Student: The target is the SCP2 domain-containing protein from Neobacillus massiliamazoniensis: MDEAVQTFINELKGREDLLQLVTNTEFQLSFFCGNQIFRMAFQNGDVFLLYEEDELLMNNKISGKQKELEELLEGKETLRSLMRKKQLMVSAPFRTILLLESIFYLTKASGSLREII

The starting minibinder is: NKAEELFEKYKDFIERRLDKSEKSGKEEKFVVKFLAKLLGVKESAIENLVKVLDKKGKAGFMIEFARGLLNTFADDPDFYEEFMEILEELEEN

Co-folded model of the target and the binder:
């Protein structure tokens, strides 16, 4: 799980075109995987991991098993597909869910067109 | 039932506009406007993303992405009303 998150962040950092979508937005995304929590921050047109125990009352959460979260981060499944299959649970406002879907989907778009459906 | 009929008309309208864009490229402005409104972001950010994907030989990718978002969330009752509000705002402009 740690490697998948770090690899995704490193790849997204190289996608200035995608980070433009969230330039005017500052938000955090928490991944809940069993007893582990990984917090991703979008701030000032950048993306990075938060290591501090900030307030866990964040609005944006994705929960699931390690395999499904790794499939999302590796671009093997879309967020929308995993939500429909009830393999991930997402707690976020609608437009935030759309932004997240766009980021996860488009980050991997340059790699393969077959990851879609 | 009345809301479902109205949604299907908006969906059909948008799908027809997306089909035109796929065929001609002339409706690229509509795709940009639709996605910017849907995501709540600047049109310039979507325009830049389209340009980047075109340079990568992935022309039409943003059209398919827009179609996927429309189809995915149109069937989800948890997001139906919010999606309809966005579509109505798009039609007004």
């Amino acid at each position: 799980m740690d490697e998948a998150v770090q690899t995704f962040i490193n790849e997204l950092k190289g996608r200035e075109d995608l980070l433009q979508l969230v330039t005017n937005t500052e938000f955090q995304l928490s991944f809940f995987c069993g007893n582990q929590i990984f917090r991703m921050a979008f701030q000032n047109g950048d993306v990075f991991l938060l290591y501090e125990e900030d307030e866990l009352l964040m609005n944006n959460k994705i929960s699931g098993k390690q395999k499904e979260l790794e499939e999302l981060l590796e671009g093997k499944e879309t967020l929308r597909s995993l939500m429909r299959k009830k393999q991930l649970m997402v707690s976020a406002p609608f437009r935030t869910i759309l932004l997240l879907e766009s980021i996860f989907y488009l980050t991997k778009a340059s790699g393969s067109l077959r990851e879609i459906i | 039932n009345k809301a479902e009929e109205l949604f299907e008309k908006y969906k059909d309208f948008i799908e027809r506009r997306l089909d035109k864009s796929e065929k001609s490229g002339k409706e690229e402005k509509f795709v940009v406007k639709f996605l910017a409104k849907l995501l709540g972001v600047k049109e310039s950010a979507i325009e830049n993303l389209v340009k980047v994907l075109d340079k990568k030989g992935k022309a039409g990718f943003m059209i398919e992405f827009a179609r996927g978002l429309l189809n995915t969330f149109a069937d989800d009752p948890d997001f139906y009303e919010e999606f309809m509000e966005i579509l109505e705002e798009l039609e007004e402009n």

Tutor: Every structure and outcome here comes from computation, not from measurement.

Student: The first variant makes E64N, F65L and T72L in binder helix 4. E64 has no steady contact, F65 lies against target E101, S102 and Y105, and T72 hydrogen-bonds to target R80. Does it bind more or less avidly?

Tutor: More avidly, the predictions suggest, so it becomes the template for further mutations. N64 reaches target I117, L65 trades target E101 for L106, and L72 touches R80 without the hydrogen bond. The leucines may fit better, but no mutation can be credited alone.

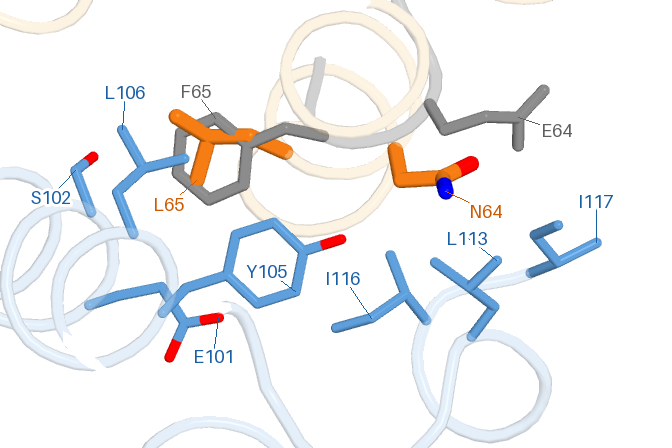
F65L and E64N near target S102, Y105, L106 and I117, with old side chains gray, new ones orange and target residues blue. In every panel, a dashed line is a polar contact in that particular model; the text counts only contacts that most of the models share.

Student: Binder V52 touches target D17, N64 meets target I117, and I86 starts out against target R95. True or false: V52F, N64M and I86V together change binding very little.

Tutor: False; predicted binding deteriorates sharply, leaving no reliable pose. Phenylalanine may be too bulky beside D17, but the cause is unresolved.

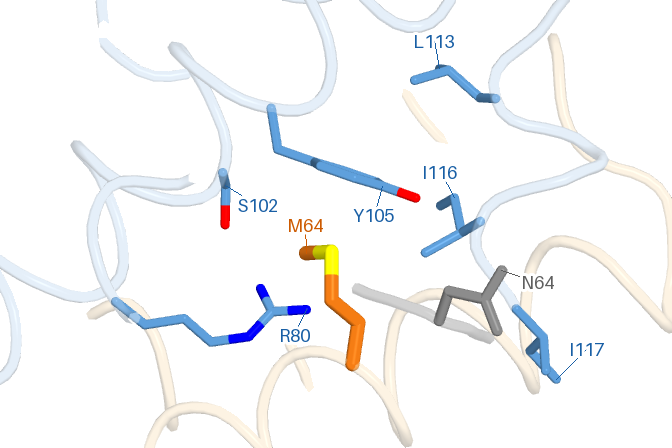
N64M near target Y105, L113, I116 and I117.

Student: L38, in binder helix 2, rests on target L98 and makes a backbone hydrogen bond to target R95. Is L38A good or bad for binding?

Tutor: Very bad, as modelled; the binder cannot be placed confidently. Alanine retains the backbone, so the loss probably comes from removing nonpolar bulk that covers L98 or supports the helix.

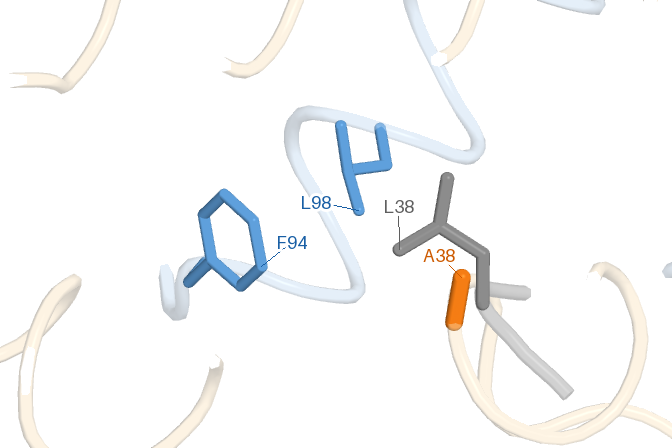
L38A near target F94 and L98.

Student: Binder I46, in helix 3, grazes target L21, and E82, in helix 5, touches target F94. Is the I46F, E82A variant worse at binding than the template?

Tutor: Yes, it is predicted to be worse. F46 settles against L21 and A82 still meets F94, but binder F61 loses target Y105. The larger ring might shift the binder, though either mutation could be responsible.

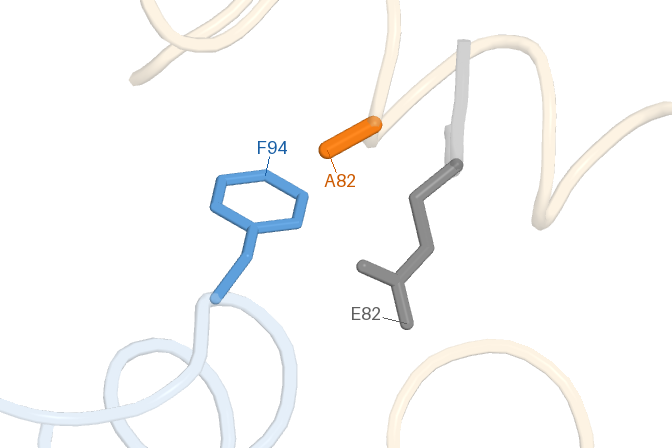
E82A beside target F94.

Student: L39, in binder helix 2, nestles among target L98, L99 and S102. After L39A, how well does it bind?

Tutor: Probably far less well, with no dependable pose predicted. Alanine is likely too short to fill this largely hydrophobic spot.

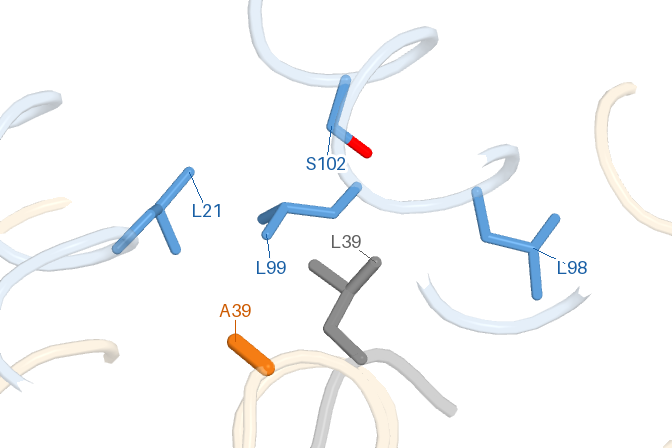
L39A near target L21, L98, L99 and S102.

Student: N71, in binder helix 4, has a backbone hydrogen bond to target R84. Should N71S be considered a gain-of-binding variant?

Tutor: No, it is predicted to be neutral, and the template stays. Serine also hydrogen-bonds to R84, so one small polar residue apparently substitutes for another.

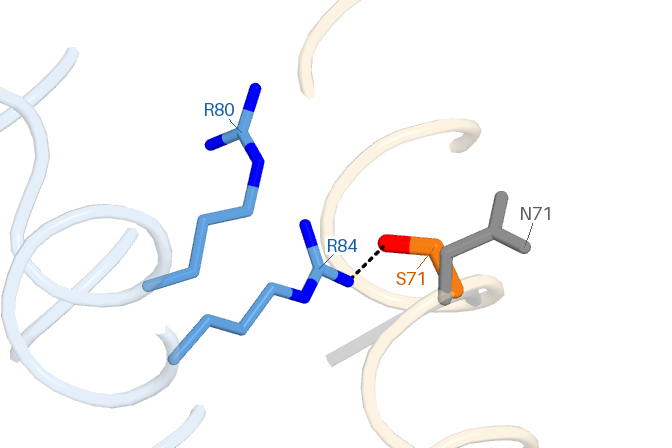
N71S near target R80 and R84.

Student: In binder helix 3, L49 contacts target D17, L18 and L21, and V52 also touches D17. After L49F and V52K, is binding more or less avid?

Tutor: Much less avid, by prediction, and the pose is uncertain. Lysine could in principle pair with D17, but either larger side chain may crowd this patch.

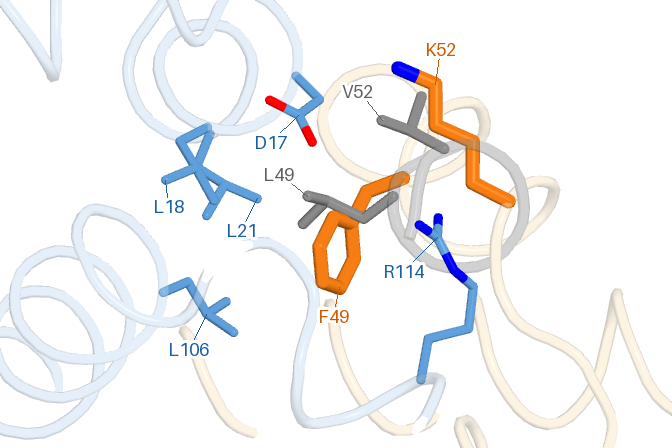
L49F and V52K near target D17, L18 and L21.

Student: In binder helix 4, F61 touches target Y105 and A109, while F73 covers target F94, I97 and L98. True or false: F61Y with F73Y changes binding very little.

Tutor: False; predicted binding improves, and this becomes the template. Y61 contacts target A109 and L113. Y73 leaves F94, reaches target R80 and hydrogen-bonds to target E101. Tyrosine may suit these borders between nonpolar and polar surface, although the two contributions cannot be separated.

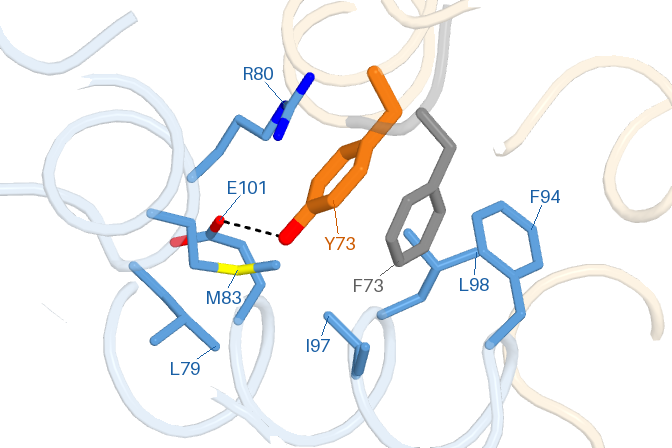
F73Y among target R80, F94, I97, L98 and E101.

Student: Binder Y73 holds that bond to E101, and F79, in a binder loop, leans on target F94. Good or bad for binding: Y73K with F79Y?

Tutor: Bad, according to the predictions. Y79 keeps F94, but K73 loses the ring's contacts and only brushes target M83. That lost packing is a plausible cause, though F79Y may contribute.

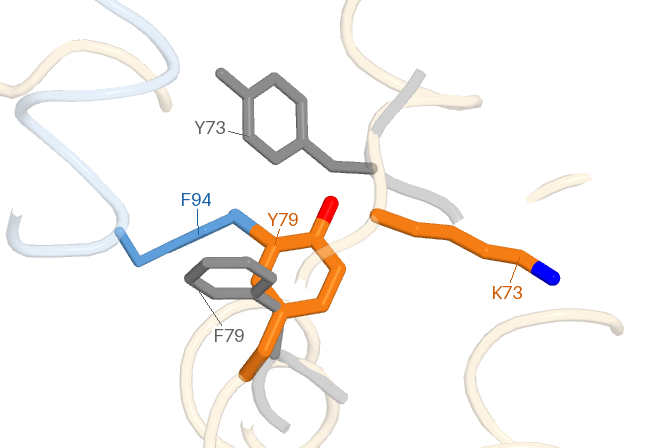
Y73K and F79Y with target F94, the old binder laid onto the new pose.

Student: Binder L38 sits against target L98, and E82 against target F94. Is the L38D, E82W variant worse at binding than the template?

Tutor: Yes, far worse in the predictions, with no trustworthy pose. Burying aspartate's charge beside L98 is probably costly, consistent with L38A, but the bulky tryptophan could also interfere.

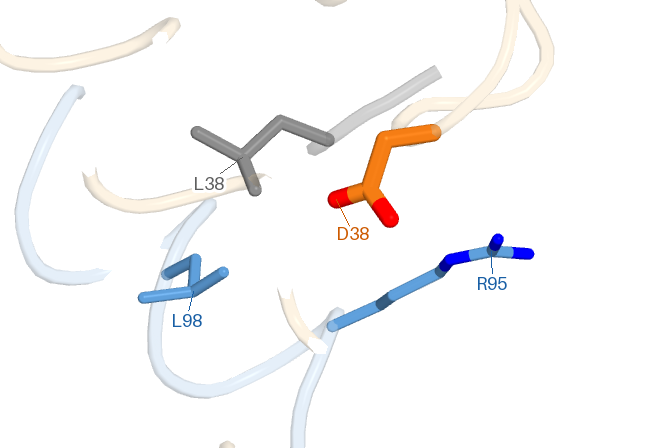
L38D near target R95 and L98, the variant laid onto the earlier design's pose.

Student: E22, in binder helix 1, has no steady contact, and K37, in helix 2, makes a backbone hydrogen bond to target R95. How well does it bind after E22Y and K37F?

Tutor: Probably less well, as computed. Y22 finds no steady partner and F37 keeps the bond. Elsewhere, binder L39 loses target S102, and binder D75 its salt bridge to target R80, so the effect may be indirect.

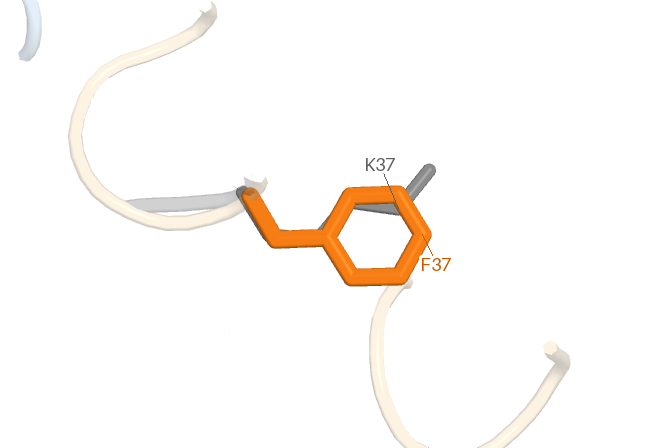
K37F, with no target residue close enough to be drawn.

Student: D76, in a binder loop, forms a salt bridge with target R80. Is D76N a gain-of-binding variant?

Tutor: Yes, it gains predicted binding and becomes the template. N76 gives up the salt bridge and lies against target F94. A neutral amide is probably easier to bury beside that ring, while binder D75 still pairs with R80.

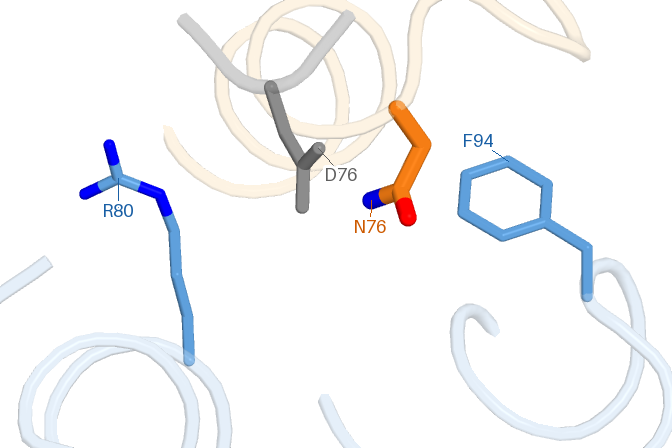
D76N near target R80 and F94.

Student: In binder helix 4, L69 contacts target L98 and E101, and D75 forms salt bridges with target R80 and R84. After L69G and D75E, does it bind more or less avidly?

Tutor: Less avidly, it seems from the predictions. G69 hardly reaches L98, and E75 has no steady contact. Glycine removes packing and may loosen the helix, while glutamate may be too long to position its charge. Either could matter.

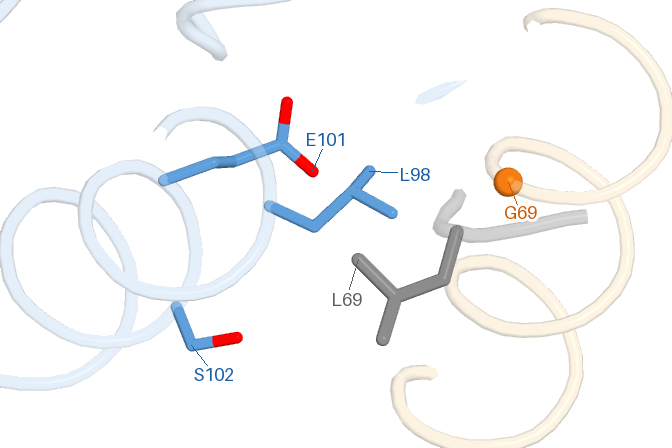
L69G near target L98, E101 and S102.

Student: Binder L65 touches target S102, Y105 and L106, Y73 now meets target F94 and L98, and D75 pairs with those arginines. True or false: combining L65R, Y73K and D75E changes binding very little.

Tutor: False; modelled binding deteriorates greatly, and no convincing pose emerges. Putting positive charges onto largely nonpolar surface is probably unfavorable, and D75E may again cost the salt bridges.

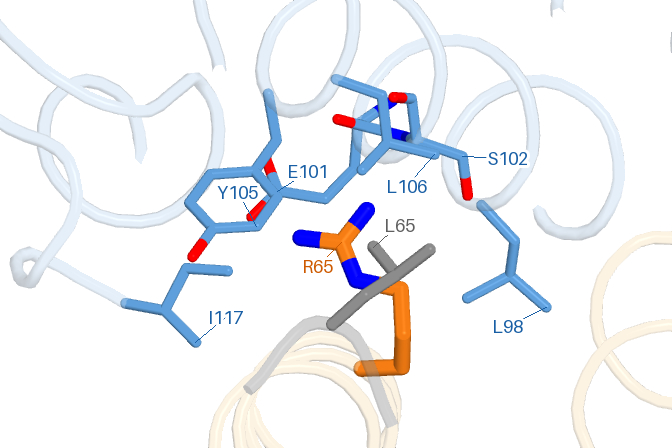
L65R near target S102, Y105 and L106, the variant laid onto the earlier design's pose.

Student: L53, in binder helix 3, only skims target R15, L106 and A109. Is L53Y good or bad for binding?

Tutor: Neither, by prediction, so it is not kept. Tyrosine hydrogen-bonds to R15 and the backbone of L106, but binder Y61 and N64 lose target Y105. The gains and losses may cancel.

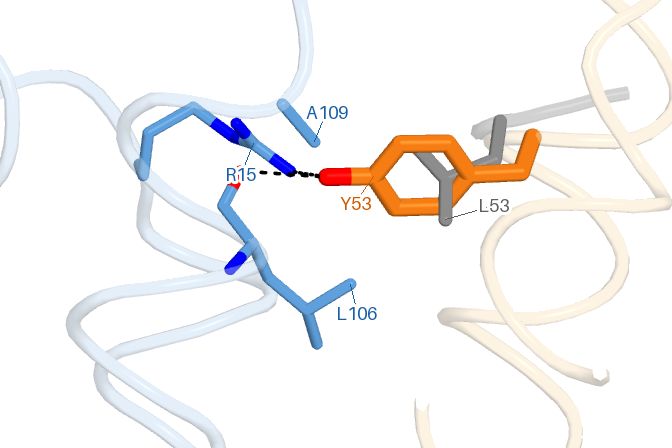
L53Y near target R15, L106 and A109.

Student: Binder loop residue F79 rests on target F94. Is the F79E variant worse at binding than the template?

Tutor: No, it is predicted to be equivalent, and the template stands. E79 still touches F94, and binder E82 gains a salt bridge to target R95. The ring at binder position 79 appears dispensable.

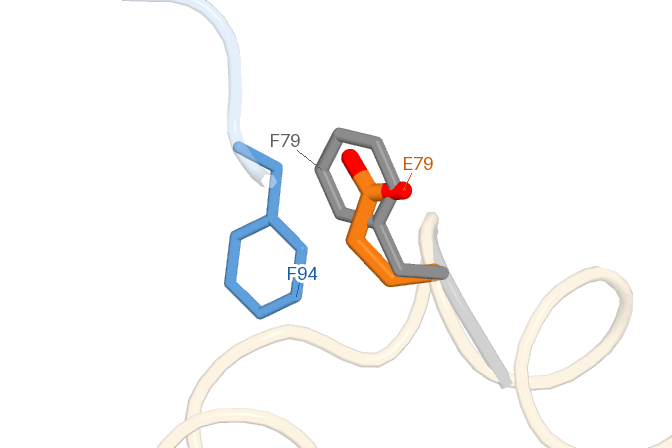
F79E beside target F94.

Student: K55, in binder helix 3, has no steady contact. How well does it bind with K55E plus that same F79E beside target F94?

Tutor: Probably about as well as the template, the predictions say, so neither is kept. E55 stays unengaged and E79 behaves as before. Binder position 55 likely lies too far from the target for its charge to matter.

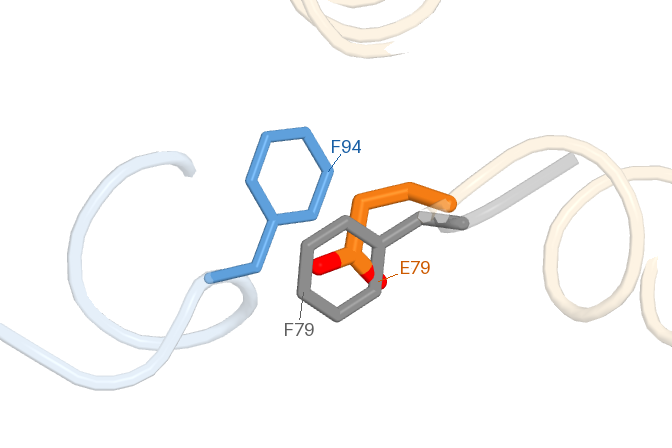
F79E next to target F94.

Student: Binder L38 makes its backbone bond to target R95, N48 in helix 3 grazes target D17 and Q20, and L65 contacts target S102, Y105 and L106. Do L38V, N48D and L65F make a gain-of-binding variant?

Tutor: No, the predicted loss is large. V38 keeps the bond, D48 brushes Q20, and F65 keeps the same neighbors, so these contacts explain little. Binder L39, M62 and N64 lose target S102, L106 and Y105 respectively, perhaps reflecting a poorer overall fit.

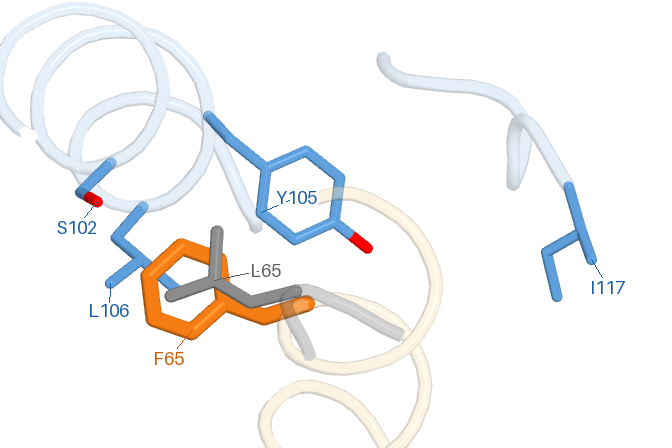
L65F near target S102, Y105, L106 and I117.

Student: Which design is best overall?

Tutor: The template carrying F61Y, E64N, F65L, T72L, F73Y and D76N. Its interface is confidently modelled, and it is predicted to bind far better than the start: NKAEELFEKYKDFIERRLDKSEKSGKEEKFVVKFLAKLLGVKESAIENLVKVLDKKGKAGYMINLARGLLNLYADNPDFYEEFMEILEELEEN

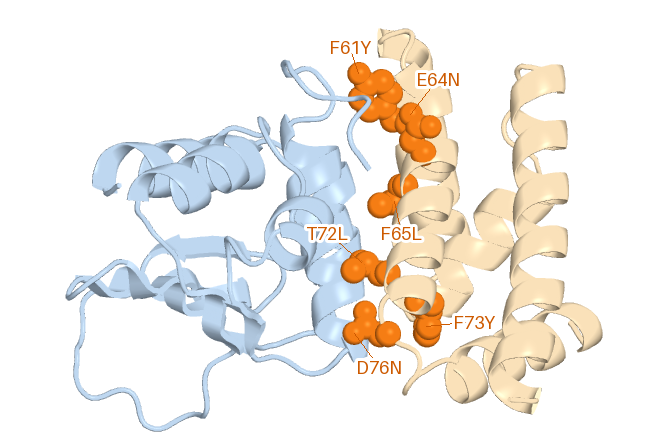
The final complex, with the target pale blue, the binder pale orange and side chains that differ from the start as orange spheres.

Student: So what does this target want from a binder?

Tutor: The predictions favor hydrophobic cover over target L98, S102, Y105 and L106 and nearby L18 and L21. Binder L38 and L39 have the clearest support, since alanine at either is very damaging. Leucines at binder positions 49, 65, 69 and 72, tyrosines at 61 and 73, and asparagine at 64 are also favored, though only on evidence from combined mutations. Around that core, the best design uses binder D75 to pair with target R80 and R84, and neutral N76 beside target F94.

Binder positions 53, 55, 71 and 79 tolerate some change. The predictions argue against shrinking the core leucines, introducing charge at binder positions 38, 65 or 73, and enlarging 49 and 52 together. An extra hydrogen bond or salt bridge does not by itself promise better predicted binding.